The starting design is a 117-residue nanobody set against an iron-sulfur cluster assembly accessory protein from a Gammaproteobacteria bacterium.

Target: MLNFTSAATAILRNHLPESPEAGYRLLMQKSCSNVKYTLRLENEIRANDELVELEGGIKLFIDSETFPMVDNTKVDFVEENNQSGFVFDNPNITKSGCASCESGC

Starting design: QVQLQESGGGLVQPGGSLRLSCAASGSISDVLSMGWYRQAPGKQREPVAISYANGPPKYAEPVKGRFTISRDNAQNKVYLQMNSLKPEDTAVYYCWLLEGFSTFMSWGQGTQVTVSS

Predicted starting complex, target first:
Amino acid sequence: MLNFTSAATAILRNHLPESPEAGYRLLMQKSCSNVKYTLRLENEIRANDELVELEGGIKLFIDSETFPMVDNTKVDFVEENNQSGFVFDNPNITKSGCASCESGC
Amino acid sequence: QVQLQESGGGLVQPGGSLRLSCAASGSISDVLSMGWYRQAPGKQREPVAISYANGPPKYAEPVKGRFTISRDNAQNKVYLQMNSLKPEDTAVYYCWLLEGFSTFMSWGQGTQVTVSS
């Protein structure tokens, strides 16, 4: 399924608000050869959500249309020179160019 | 990326107070969360206080009731008021922020706080 490393879950757990409803929402925007991931705090499940429970009971909400596109993604958290971030390794994304794209690529 | 600079650390006696300040190079209005971590000698870095855009702040159990986080979005600063300081509060204190839209986390360089008689 989705695979969050221990480093990634530790950051998510540390930053989670003290609310039993609290979780994170994963969003994905895909255009041509670009993929952008967004994490947001969320405390309300929506009708079309897939709920993924991460290690330690962390709730991850993903829209059902998005879930197949991020399935099997490995999410890590890396640190470098006082800067750090989440890294997404998604096997569902091809690195082929956007030969059919006519702008912005 | 936002750059962060901490200030306000120093040497203080037990029971004393310090106010840490963190200046950000850009807007902090849109961050997912921001706050303070600390790292004591021989220990791993641990969260201290977290400020969220909405809702109450979160504090680590050892500092609840003694530390207060606040922020000034107009000046792009975050503060940590530390009261009733104890020797176990001795650590390097790091300001941080997490940008949800870019999934990046930024850290300052740290400011030393020493609580000793």

Residues are numbered sequentially along each chain, without an antibody numbering scheme. The structures and all effects on binding come from a prediction model, so they are informed guesses and not measurements.

The binder's CDR3 lies along the target's strands, making backbone hydrogen bonds from G100, T103 and M105 to target L39, F86 and S84, respectively. Residues from all three CDRs and the framework meet the target's helical H15, while binder K58 and K64 reach E18 in the following loop. Each design below adds a mutation to the template, the best design so far.

## Design 1: F104Y

Q: What happens to predicted affinity when F104Y is introduced into the binder?

A: Predicted affinity falls. F104, in CDR3, only grazes target S84 and G85, and with tyrosine the model cannot place the binder reliably. Such light contacts do not explain why an added hydroxyl should hurt.

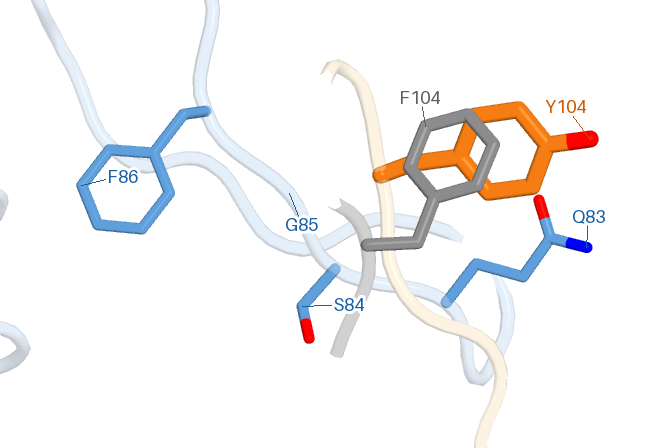
F104Y near target Q83, S84, G85 and F86, with the old side chain gray, the new one orange and target residues blue. Only one of the repeated predictions is pictured each time, with dashes for its possible hydrogen bonds; the description keeps to bonds found in a majority of the models.

## Design 2: S33K

Q: Is S33K predicted to be a gain-of-affinity mutation?

A: No, it sharply reduces predicted affinity. S33, in CDR1, hydrogen-bonds to target H15, whereas the lysine variant has no dependable pose. A long, charged side chain probably cannot fit where serine's small hydroxyl meets the histidine.

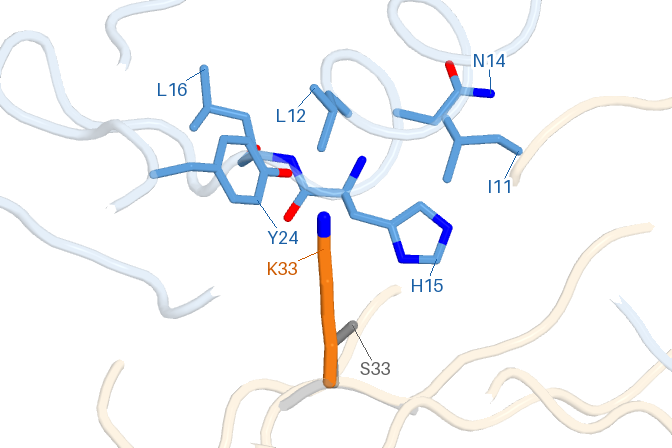
S33K, laid onto the template's pose, near target N14, H15, L16 and Y24.

## Design 3: Y52E

Q: Would Y52E strengthen the binder's modelled grip on the target?

A: No, it greatly weakens the modelled grip. Y52, in CDR2, rests against target H15, P17 and L41 and hydrogen-bonds to the H15 backbone. Glutamate leaves the pose uncertain, likely because it removes the ring and puts a charge against a largely nonpolar patch.

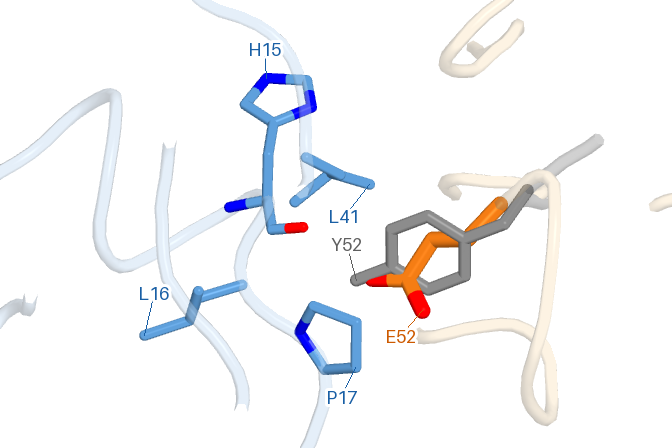
Y52E beside target H15, L16, P17 and L41.

## Design 4: M105Q

Q: How does predicted affinity respond to M105Q?

A: Predicted affinity falls steeply. The side chain of M105, in CDR3, nestles against target H15, F77 and S84. With glutamine, no trustworthy pose emerges. The two residues are similar in length, so the likely problem is a polar amide in a spot that suits a greasy group.

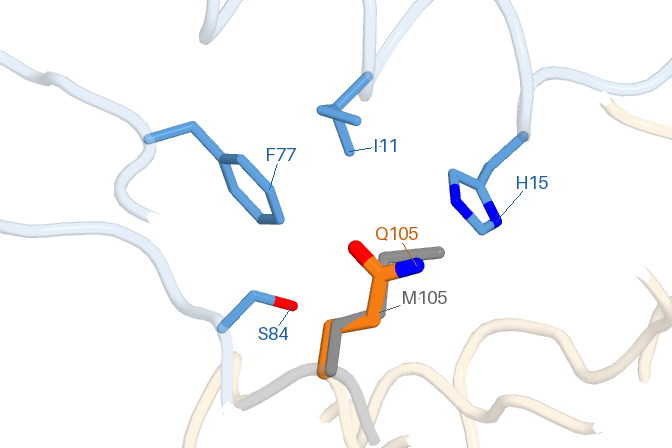
M105Q among target I11, H15, F77 and S84.

## Design 5: Y52W

Q: Does Y52W count as a predicted gain in affinity?

A: No, predicted affinity is much lower, and the binder's placement becomes uncertain. Tryptophan is still aromatic, but it is bulkier and lacks tyrosine's hydroxyl. It may be unable to lie against target P17 and L41 while also bonding to the H15 backbone.

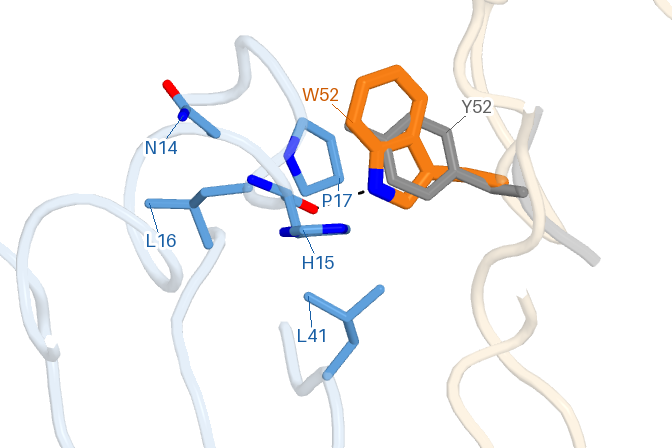
Y52W beside target N14, H15, L16, P17 and L41.

## Design 6: F104R

Q: Would F104R be expected to tighten the binder's hold?

A: Yes, it strengthens predicted binding. Like phenylalanine, arginine only brushes target S84 and G85. The gains appear elsewhere: binder R45 forms a salt bridge with target E79, and binder K58 hydrogen-bonds to the backbone of target R13 and N14. Arginine may suit a mostly exposed position, but its own contacts do not explain these changes. F104R joins the template.

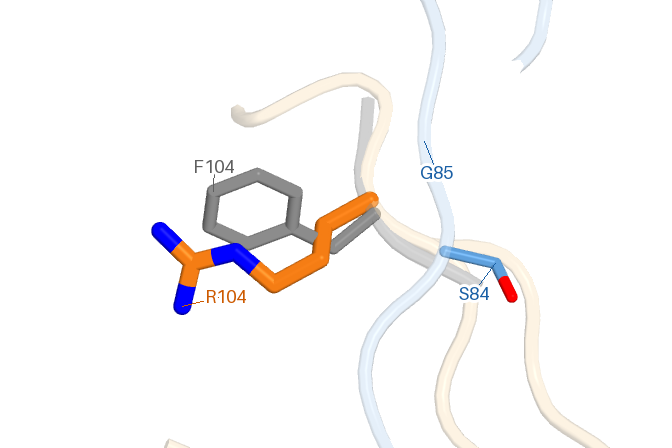
F104R next to target S84 and G85.

## Design 7: M105I

Q: What happens to computed affinity when the template takes M105I?

A: Computed affinity falls. Isoleucine keeps the contact with target F77 and the backbone bond to S84, but no longer presses against H15 or S84. The salt bridge from binder R45 to target E79 also disappears. The shorter, branched side chain seems to fill this template's site less well.

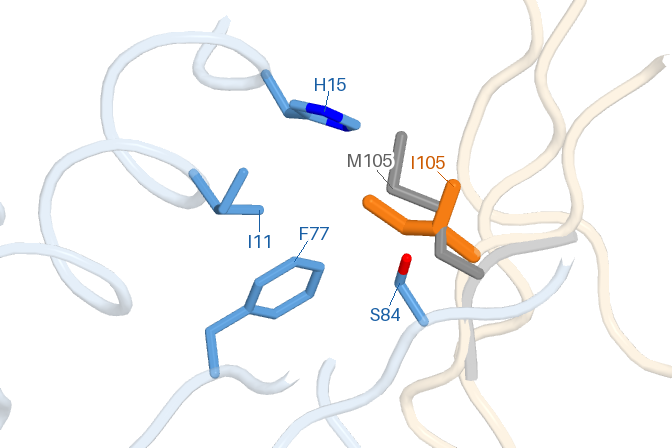
M105I among target I11, H15, F77 and S84.

## Design 8: L98V

Q: Is L98V a gain-of-affinity mutation in the model?

A: No, it cuts predicted affinity severely. L98, in CDR3, leans on target H15, and with valine the model finds no convincing arrangement. Valine is hydrophobic too, but is probably too short to fill the space beside the histidine.

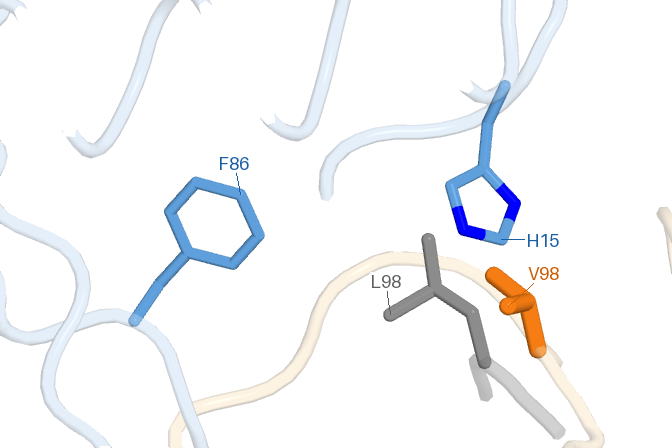
L98V near target H15 and F86.

## Design 9: L98F

Q: Would L98F strengthen the predicted grip?

A: Yes, it strengthens predicted binding. In this template leucine contacts target H15, while phenylalanine reaches both H15 and F86. A flat ring plausibly fits well between these aromatic side chains, outweighing the loss of binder K58's hydrogen bond to the target R13 backbone. L98F is carried forward alongside F104R.

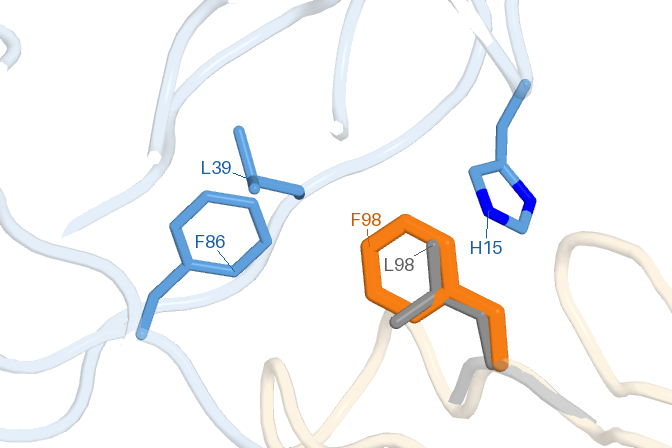
L98F beside target H15, L39 and F86.

## Design 10: F98I

Q: What does F98I do to predicted affinity?

A: Predicted affinity drops a long way. Isoleucine still touches target H15 but loses F86. Although binder I50 gains contact with H15, binder Q1 and L32 lose their contacts with target Q83 and L39, and binder Y37 loses its hydrogen bond to N14. As with valine, branching close to the backbone seems a poor fit.

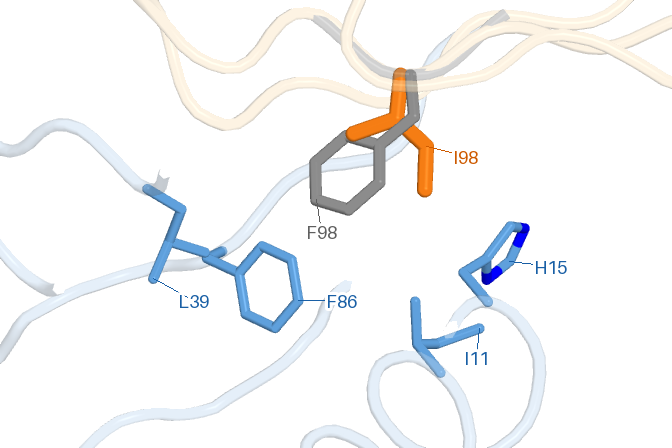
F98I near target I11, H15, L39 and F86.

## Design 11: G55F

Q: Is G55F expected to be a gain-of-affinity mutation?

A: Yes, predicted affinity improves. G55, in CDR2, makes no consistent contact, whereas phenylalanine spreads across target P17, S19, A22, L41 and N43. The ring probably helps by covering a partly nonpolar surface that glycine left open. Binder K58 also regains its bond to the target R13 backbone, while binder M105 loses its packing against S84. The template now carries G55F/L98F/F104R.

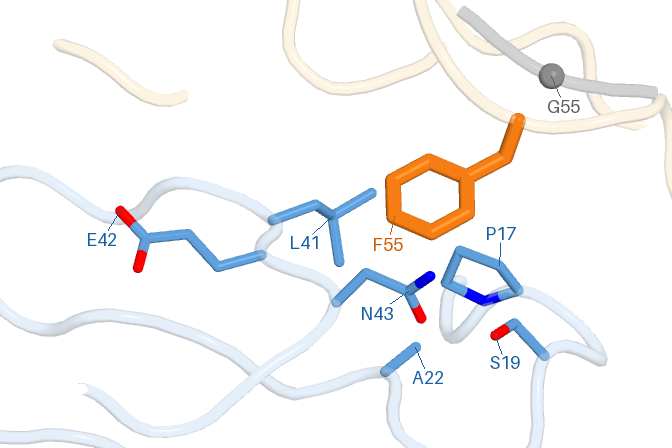
G55F beside target P17, S19, A22, L41, E42 and N43.

## Design 12: F101L

Q: Would F101L give a firmer grip in the model?

A: No, predicted binding stays roughly where it was. This CDR3 position hydrogen-bonds to target T38 through its backbone, which leucine does just as phenylalanine did. The ring appears to add little, and the template keeps F101.

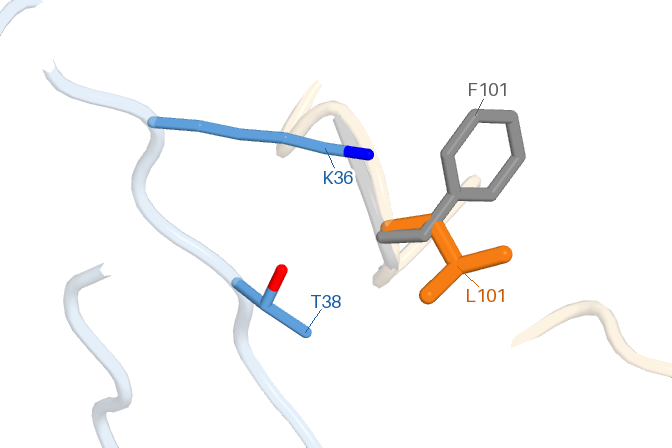
F101L near target K36 and T38.

## Design 13: S33T

Q: What happens to predicted affinity when S33T is introduced?

A: Predicted affinity falls. Threonine retains a hydroxyl but loses serine's hydrogen bond to target H15, only skimming H15 and L41. Neighboring binder L32 also loses contact with target L39. Together with the lysine result, this suggests a site too cramped for even an extra methyl group.

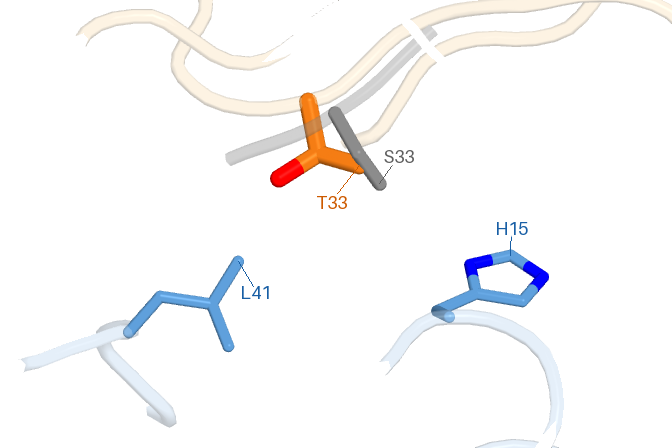
S33T beside target H15 and L41.

## Design 14: Y52I

Q: Is Y52I predicted to bring a gain in affinity?

A: No, it reduces predicted affinity. Tyrosine here bonds to the backbone of target H15 and L16 and lies against H15, P17 and L41. Isoleucine keeps only P17. Binder F55 also loses target A22 and L41, and binder Y37 stops packing against H15, though W107 gains a backbone bond to target N82. Hydrophobicity alone apparently cannot replace tyrosine's reach and hydroxyl.

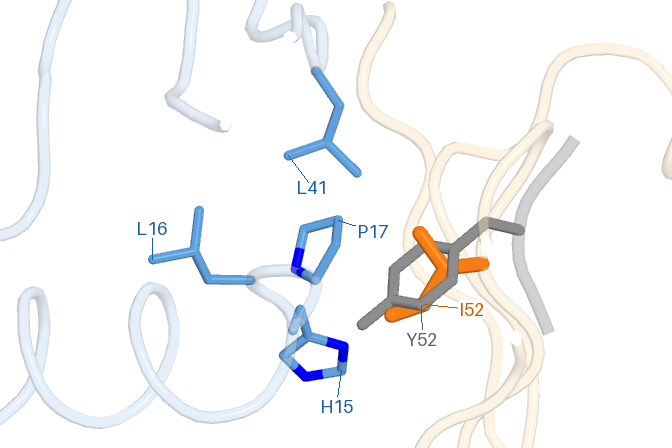
Y52I beside target H15, L16, P17 and L41.

## Design 15: M105I

Q: Would M105I strengthen the modelled grip now that the template includes G55F/L98F?

A: No, predicted binding is about the same. Isoleucine again keeps target F77 and the backbone bond to S84 while losing H15, and binder Y37 also stops packing against H15. The earlier penalty is absent, perhaps because F55 and F98 steady the interface, or because methionine's packing against S84 is already gone. The template keeps M105.

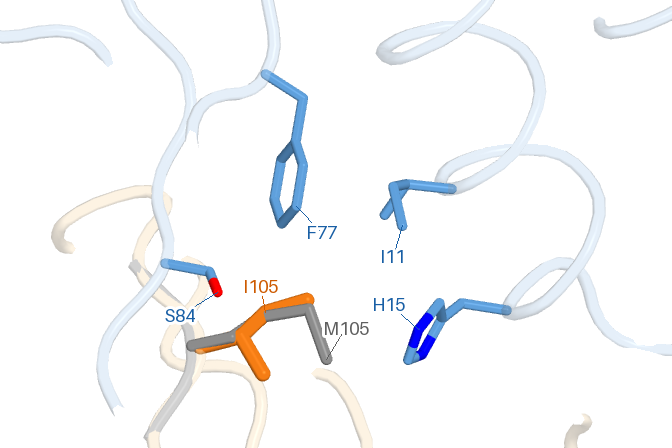
M105I in the updated template, among target I11, H15, F77 and S84.

## Design 16: F101D

Q: Where does predicted affinity go with F101D?

A: Predicted affinity holds steady. Aspartate preserves the backbone bond to target T38 and adds a salt bridge with R40. An exposed charge pair often gains little because both partners must shed water, which may be the case here. The mutation is not carried forward.

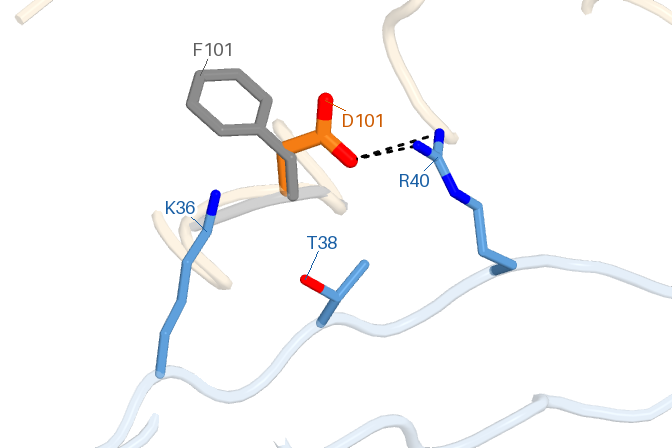
F101D near target K36, T38 and R40.

## Design 17: F98K

Q: Is F98K a gain-of-affinity mutation by prediction?

A: No, predicted affinity is far lower. Lysine touches target H15 and hydrogen-bonds to N14, but F86 is lost and the binder adopts a different pose. The new bond therefore belongs to another arrangement. A charged, flexible chain is probably a poor substitute for a ring between H15 and F86.

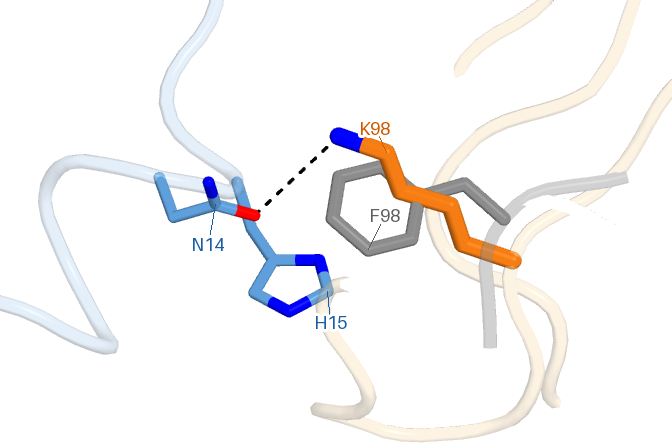
F98K near target N14 and H15, with the template laid onto the variant's pose.

## Design 18: M105W

Q: Would M105W be expected to strengthen the grip?

A: No, it weakens the predicted grip. Tryptophan keeps methionine's contacts and adds packing against target I11 and S84. However, binder F98 loses contact with target H15, and binder Y52 loses its bond to the L16 backbone. The large ring seems to gain its contacts by disturbing others around the histidine.

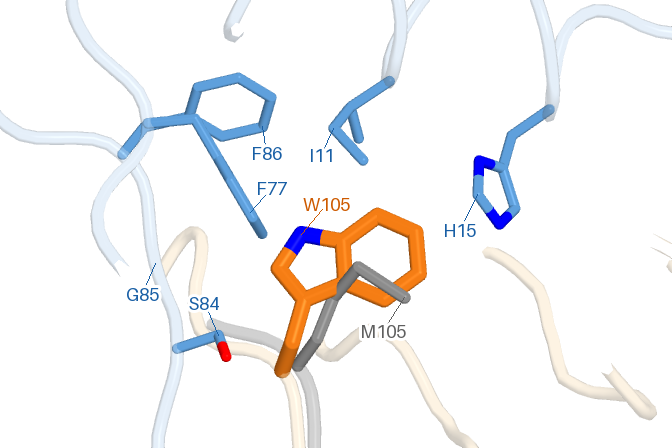
M105W among target I11, H15, F77, S84, G85 and F86.

## Design 19: I50V

Q: What happens to computed affinity when I50V is introduced?

A: Computed affinity is essentially unchanged. I50, in CDR2, has only glancing contact with target N14 and H15, and valine just brushes N14. Binder Y37 loses its packing against H15 at no evident cost. The missing methyl group seems to matter little, and the template keeps I50.

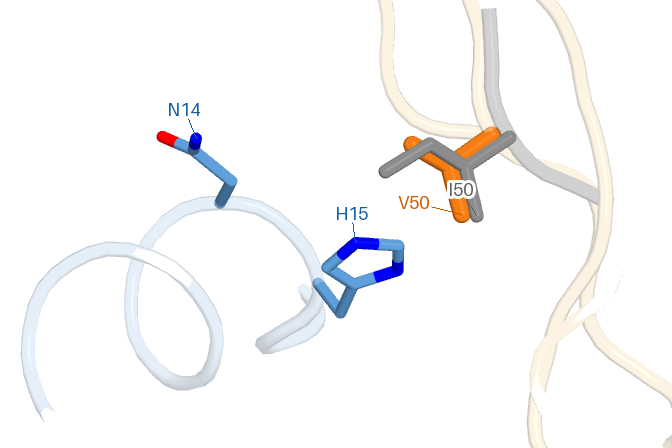
I50V near target N14 and H15.

## What the target wants

The best design overall is design 11, carrying G55F/L98F/F104R. It is predicted to bind far better than the starting design, with moderate confidence in the modelled interface.

Final design: QVQLQESGGGLVQPGGSLRLSCAASGSISDVLSMGWYRQAPGKQREPVAISYANFPPKYAEPVKGRFTISRDNAQNKVYLQMNSLKPEDTAVYYCWLFEGFSTRMSWGQGTQVTVSS

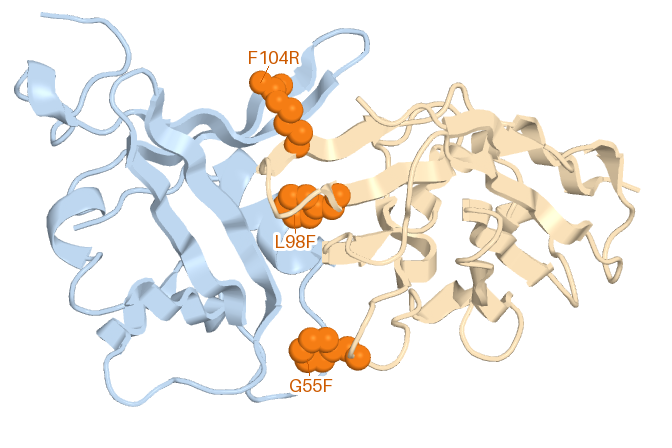
The final complex, with the target pale blue, the binder pale orange and the side chains changed by G55F/L98F/F104R as orange spheres.

The predictions favor a close fit around target H15. That means a small hydrogen-bonding serine at binder position 33, a tyrosine at 52 that combines packing with bonds to the target backbone, and a phenylalanine at 98 spanning H15 and F86. Position 105 suits a medium-sized hydrophobic residue against target F77: methionine, or isoleucine in the later template. Binder Y37 and W96 also meet H15, and CDR3 forms backbone bonds with the target's strands, though their contributions are not tested directly.

Beyond that center, the predictions favor phenylalanine at binder position 55, covering the patch around target P17, A22 and L41. They also prefer arginine to phenylalanine or tyrosine at 104, for unclear reasons, although R104 does hydrogen-bond to target Q83 in the final model. Position 101 tolerates leucine or aspartate, and position 50 tolerates valine.

The changes to avoid, by these predictions, are charges at binder positions 33, 52 and 98, even modest enlargement at 33, tryptophan or isoleucine at 52, valine or isoleucine at 98, and a polar or oversized side chain at 105. New contacts appear to help most when they cover unused surface and leave the fit around target H15 intact.